# Reshaping a minibinder for a Bro-N domain-containing protein

The target, a Bro-N domain-containing protein from Lysinibacillus odysseyi: MRHIFELKSIVHNLIILELTLKTLEYDKARLTGLKMAPVMEEWYEVKSKEVFSDIVKVKKDLSKDGCKIASSSNDGMFTEYAILVRGETHHYRYSNIALRNWCMEEMKRLLGMPYRTPEDMR

The starting minibinder, 88 residues long: MKKLTDKDIDELFEEFKKIFEKADEDDFGYLFGDKTEAKQFLKKMEKNRKKYSPDEIIYIHILIVEFIKNPKNKESYKLKLEIFKKKQ

Predicted complex (target, then binder):
């Protein structure tokens, strides 16, 4: 069984994947009035399917340690995540700017571009 | 995954040119500085399309089009587009 410190980067990855999926779906819904909109919508559908597949894999991995995201709350500047690990609650707090920046790195990954991970910091 | 064809890519560039002709000059000024710089960015991207993956080409077009059409979200799209402006 893994300790919370070993799970932290995996939980981070799940948080960012879920936010990225929401962003892709939000942006897809705003495509309008273009001859090529069906091509763009298909692109979003393909990328969303890739992200969803990654989410499923990460959730399955976390479930081996009884780990899941239980809830989140956003006060406009920060988002706090409540993480359950084998029945114990842990809290991770992100600035919303940091979440946006990590979602941009995930978009780079989806595009096949160089991207940063938490392990690459420092 | 459905692959973009060369025809799809050509149609993306042609549709953008039509949108560019109709766009508010102030919107392009905010993204690029002026209309001349915007034209140069697009011409460089089209000329050098081999340097961009099909995913990058479609995403750049999405960002520019959605920036022009979605004024409430302009800052978000501008920040994303800056990644690709630095690539040139």

The site is largely helical. At the start, binder helix 4 lays I58, Y59 and I62 against a hydrophobic patch around target M40 and W43. Binder helix 1 meets the target's L34–M36 loop, and helix 5 reaches target K108 and M113.

All structures, and every gain, loss or tie described here, come from computation rather than measurement. Each variant is built on and compared with the template, the best design up to that point. Replacements always refer to the binder.

## L4I + I83F

This variant is inferior by the score. In the template, L4 in the N-terminal loop only grazes target V39, while I83 in helix 5 rests against target K108. The variant cannot be placed reliably on the target, so contacts cannot show which replacement is responsible.

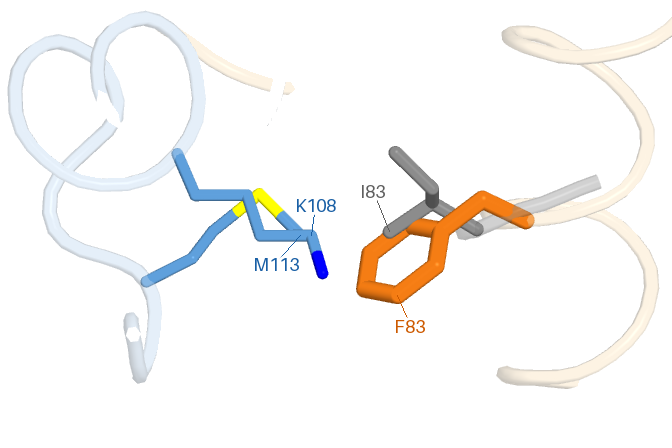
I83F near target K108 and M113, with the old side chain gray, the new one orange and target residues blue. Only one of the repeated predictions is pictured each time, with dashes for its possible hydrogen bonds; only those that persist from model to model count as bonds in the text.

## H61L + E66L + K72E

Computed binding goes up sharply. E66 in helix 4 only brushed target R30 and L31, whereas L66 packs against both and against D27. Leucine plausibly suits the nonpolar parts of these side chains and removes a negative charge near D27. Neither L61 nor the loop residue E72 keeps a steady hold on the target.

Elsewhere, binder L12 reaches target M40, I19 reaches L34, and N73 hydrogen-bonds to Y26. Although L66 offers the clearest explanation, the credit belongs to the trio, which together forms the new template.

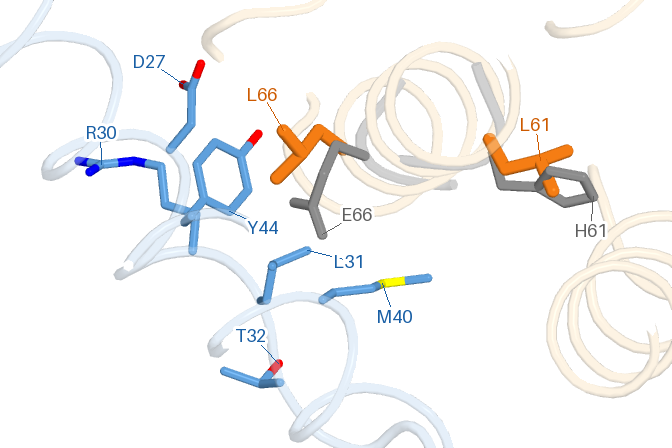
E66L and H61L with target D27, R30, L31, T32, M40 and Y44.

## Y59I + K80Q

The pair is predicted to destabilize the complex severely. Y59 in helix 4 had packed against target W43, M107 and L111. K80 in helix 5 had formed a salt bridge with target D27 and leaned on M104. No dependable binding mode emerges, perhaps because isoleucine lacks the ring's reach, glutamine lacks the charge, or both.

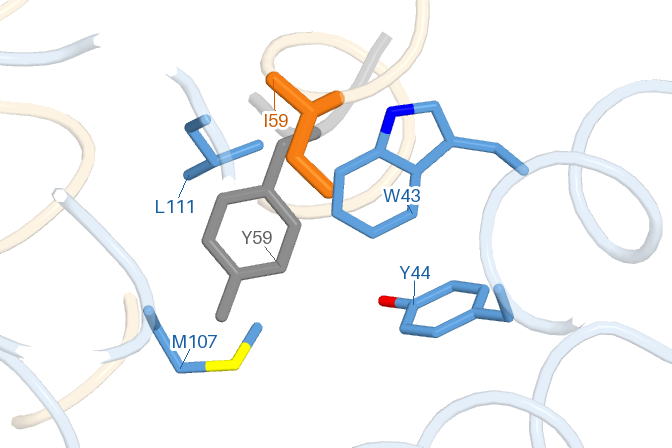
Y59I with target W43, Y44, M107 and L111.

## D8A + L66V

Computed binding goes down steeply. Position 8 in helix 1 skims target M36 with either side chain. V66 still meets target D27 and R30 but loses L31, suggesting that valine is too short here. Binder I19 also leaves target L34, while binder N70 gains a hydrogen bond to Y26.

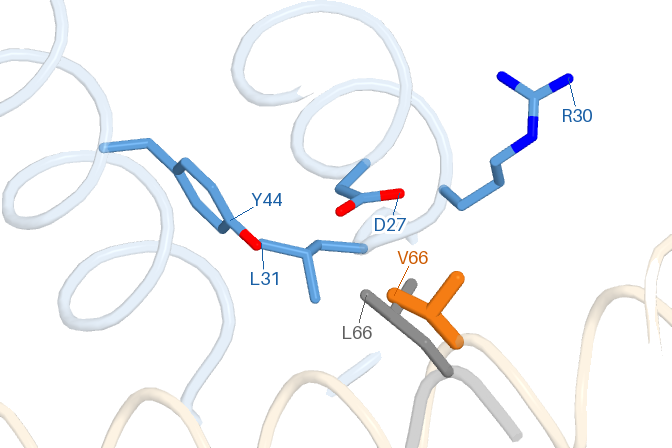
L66V with target D27, R30, L31 and Y44.

## I62T + N73M + L79K

These replacements are predicted to be strongly deleterious. I62 in helix 4 had nestled among target L31, M40, W43 and Y44, the loop residue N73 had bonded to target Y26, and L79 in helix 5 had touched target R100. None of the new side chains holds a contact. The binder shifts, and its E11 and L12 also let go. A small polar threonine in such a hydrophobic pocket is one likely cause.

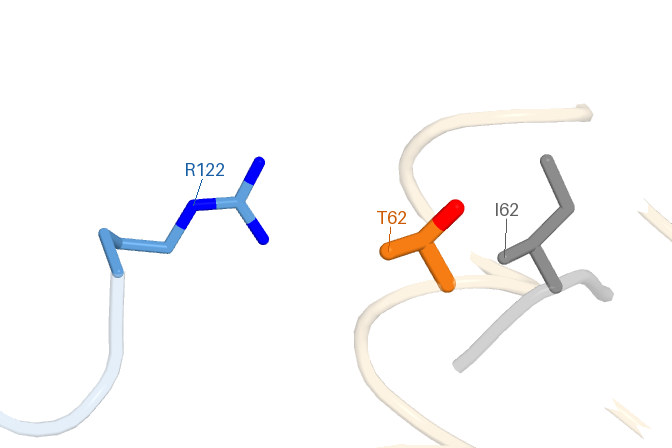
I62T, with the old binder laid onto the new pose and target R122 drawn.

## L12Y + Y77K + L79P

By the score, this variant is far inferior. L12 in helix 1 had packed on target M36 and M40. In helix 5, Y77 had both packed against and hydrogen-bonded to target D27, and L79 had met R100. The variant's placement is too uncertain to interpret, though tyrosine might crowd the methionines and proline might disrupt the helix.

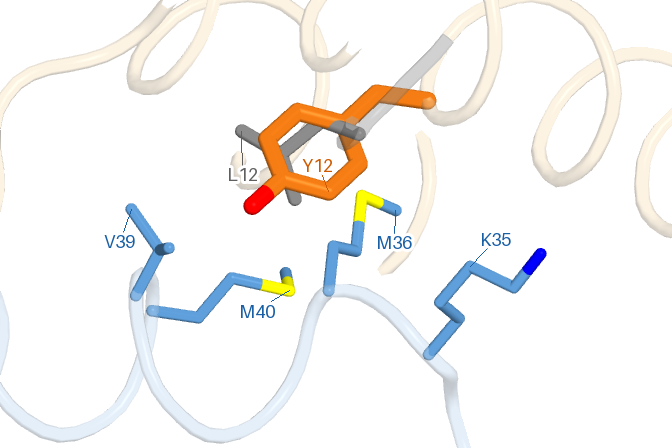
L12Y with target K35, M36, V39 and M40.

## L12H + Y77N

A large drop in computed binding follows. H12 trades target M36 and M40 for V39, and the short N77 no longer engages target D27. Binder E11 loses target M36, while I19 and V65 lose L34. Two separate parts of the interface loosen, and either could account for the drop.

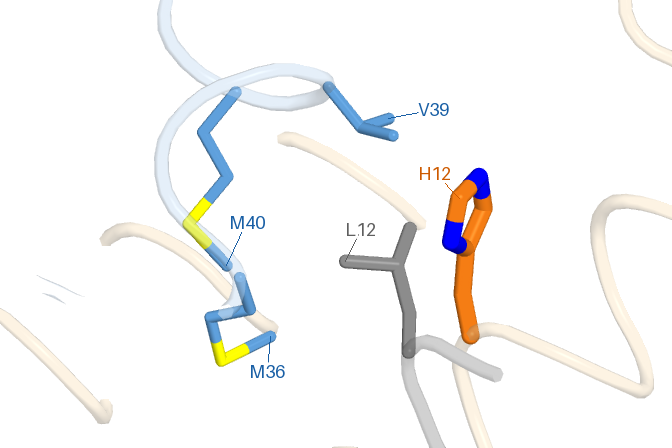
L12H with target M36, V39 and M40.

## K2R + K18E

This pair is predicted to stabilize the complex. K2 in the N-terminal loop hardly reached target E42, but R2 packs against it and forms a salt bridge, as suits arginine's long, positively charged side chain. Position 18 in helix 1 has no steady contact before or after.

Binder L4 settles onto target W43, while the contacts of L12 with M40, I19 with L34 and I83 with K108 fade. The new salt bridge may drive the gain, but it is not tested alone. Both replacements join the template.

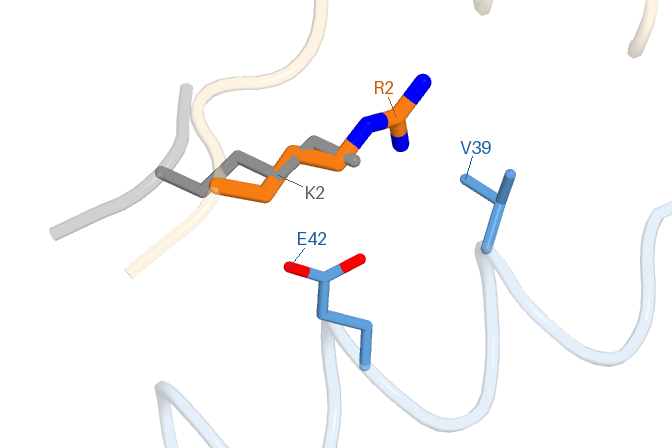
K2R with target V39 and E42.

## D55S + S76F

The variant is far inferior by the score. D55 in helix 4 had hydrogen-bonded to target W43, formed a salt bridge with K47 and touched L111. S55 keeps the hydrogen bond and packs on W43, but loses the other partners. F76 in helix 5 merely grazes target T23 and D27, where serine had no steady contact, and binder L4 leaves W43. The missing charge at 55 is a plausible contributor.

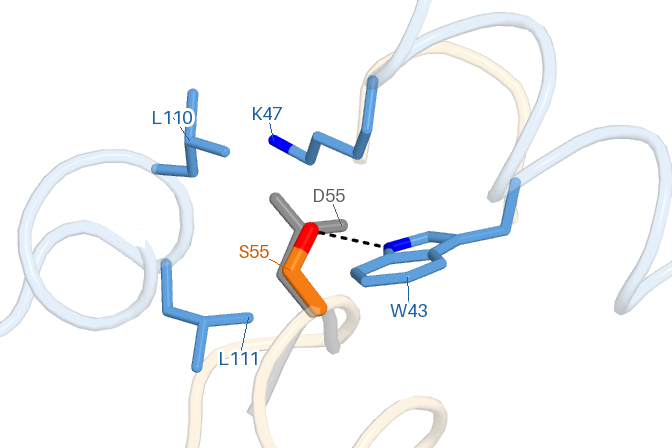
D55S with target W43, K47, L110 and L111.

## D8E + L79E

The change is predicted to be neutral. E8 packs on target V39, which D8 only brushed, and E79 turns a glancing contact with target R100 into a salt bridge. Meanwhile, binder M1 loses target V46 and L4 loses W43. Gains and losses may cancel, and the template stays.

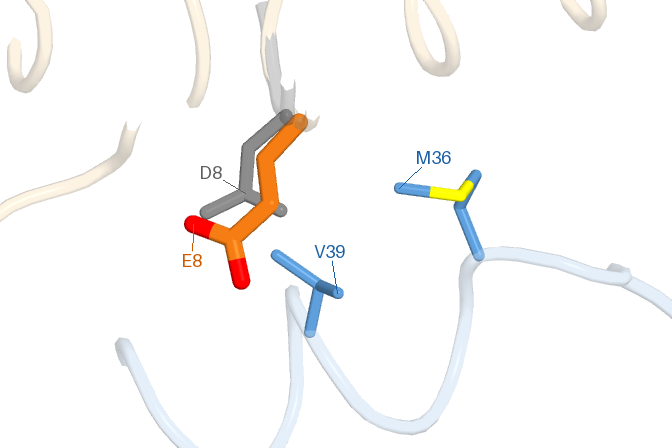
D8E with target M36 and V39.

## R2V + E15I

Computed binding goes down. V2 gives up the salt bridge to target E42. E15 in helix 1 had lain along target L34, K35 and M36, hydrogen-bonding to the backbone of the latter two. Isoleucine's side chain cannot make such bonds, and I15 loses touch with the loop. Binder L4, E11 and L12 also lose contacts, although I83 regains target K108.

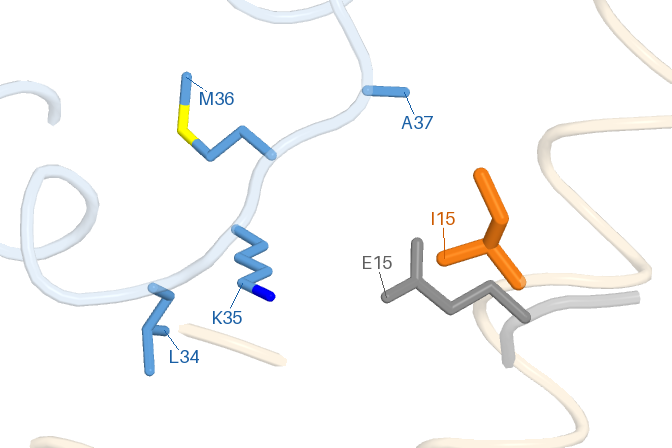
E15I with target L34, K35, M36 and A37.

## D26E + D55S

This combination is predicted to be deleterious. Position 26 in helix 2 has no lasting target contact with either acid. S55 again keeps target W43 but loses K47 and L111, which points toward position 55 as the cause. Farther away, binder L4 and K69 lose contacts while M1 and I83 gain them.

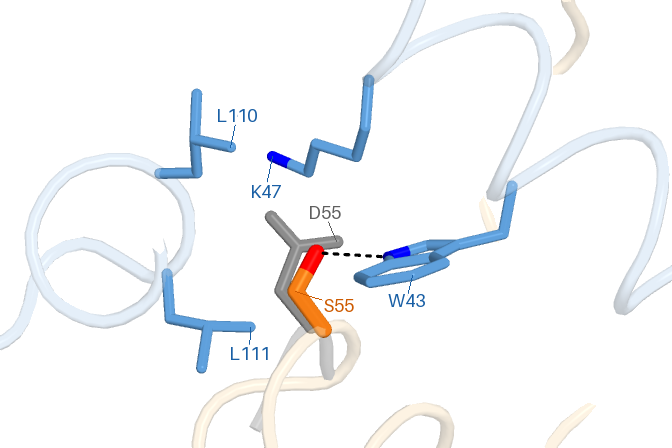
D55S with target W43, K47, L110 and L111.

## N48Q + L79E

Computed binding is essentially unchanged. Position 48 in helix 3 stays clear of the target, and binder K69 swaps packing on target L34 for a hydrogen bond to the T32 backbone. This time E79 forms no salt bridge with target R100, so that pairing looks unreliable. The template is retained.

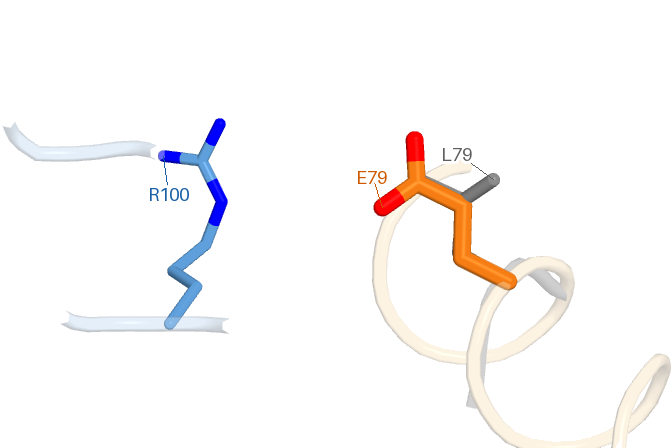
L79E beside target R100.

## E18K + Y77L

These replacements are predicted to destabilize the complex greatly. Restoring K18, where glutamate had no steady contact, puts a positive charge close to target K35. L77 loses the tyrosine's hydrogen bond and packing with target D27. Binder R2 and L4 also disengage, while M1 and I62 gain contacts. Charge repulsion and the loss of D27 may both matter.

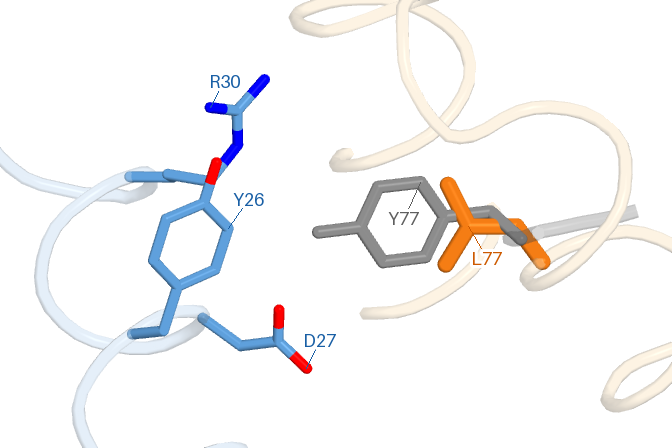
Y77L with target Y26, D27 and R30.

## D55S + V65S + S76F

Computed binding falls a long way. S55 once more holds only target W43, and F76 finds no steady partner. V65 in helix 4 had packed on target L34, which the smaller, polar serine scarcely reaches. Binder L4, I58 and K69 lose packing contacts, despite new contacts from I62 to target L31 and from K69 to T32. The share of V65S is unclear, since the other two replacements already score very poorly without it.

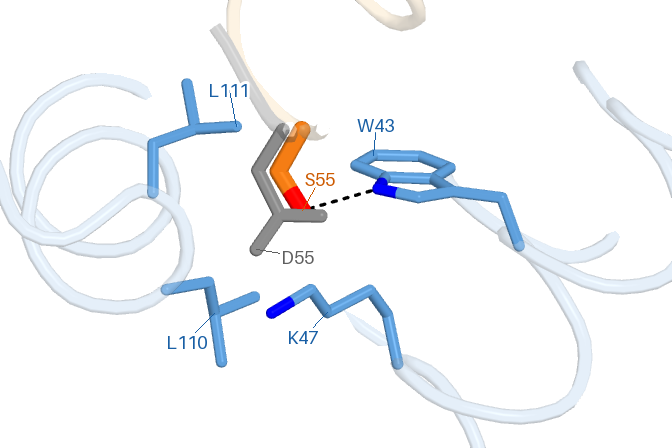
D55S with target W43, K47, L110 and L111.

## E15Q + I58L + F84Y

These conservative replacements are predicted to be highly deleterious. Q15 keeps the backbone bond to target M36, but loses the one to K35 and the packing on L34. L58 meets target M40 and W43, as isoleucine did. At position 84 in helix 5, tyrosine retains target L111 and M113 but gives up phenylalanine's contacts with M104 and K108. Binder R2 and L4 also let go, while M1 and D55 add packing. No single cause can be separated out.

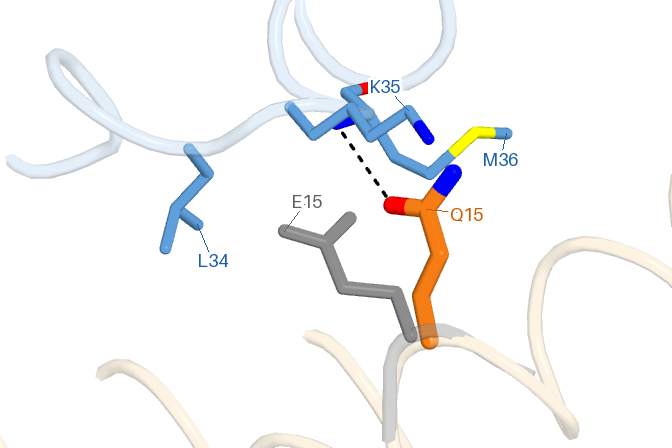
E15Q with target L34, K35 and M36.

## The resulting design

The best design overall carries K2R + K18E + H61L + E66L + K72E. It is far superior to the start by the score, and its interface is predicted with confidence.

Its sequence: MRKLTDKDIDELFEEFKEIFEKADEDDFGYLFGDKTEAKQFLKKMEKNRKKYSPDEIIYILILIVLFIKNPENKESYKLKLEIFKKKQ

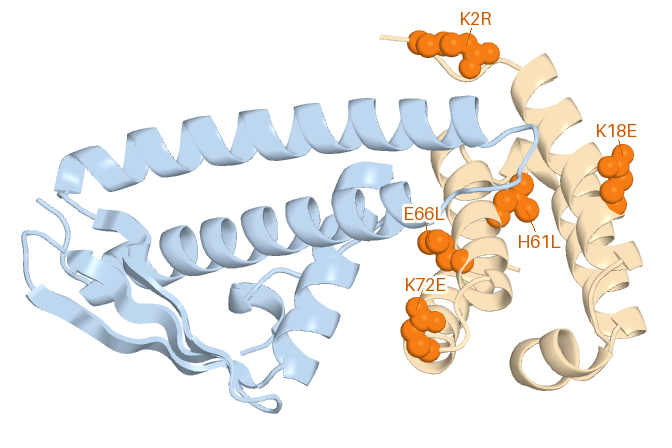
The whole final complex, with the target pale blue, the binder pale orange and side chains that differ from the start as orange spheres.

## What this target wants

The predictions favor a hydrophobic face on binder helix 4: I58 and I62 against target M40 and W43, Y59 spanning W43, M107 and L111, V65 on L34, and a leucine at 66 long enough to reach L31. Binder L12 on target M36 and F84 on the M104–M113 patch extend this surface.

Around it, they favor well-matched polar side chains: binder R2 for target E42, E15 for the K35 and M36 backbone, D55 for W43 and K47, N73 for Y26, and Y77 for D27. Glutamate at 18 may help by avoiding repulsion from target K35.

The modelled losses argue against smaller or more polar side chains on the hydrophobic face, removing the charge at 15 or 55, and giving up the tyrosine at 77. Glutamate at binder 8 or 79 and glutamine at 48 appear tolerated without benefit. Because every variant combines replacements, these preferences for individual positions remain inferences.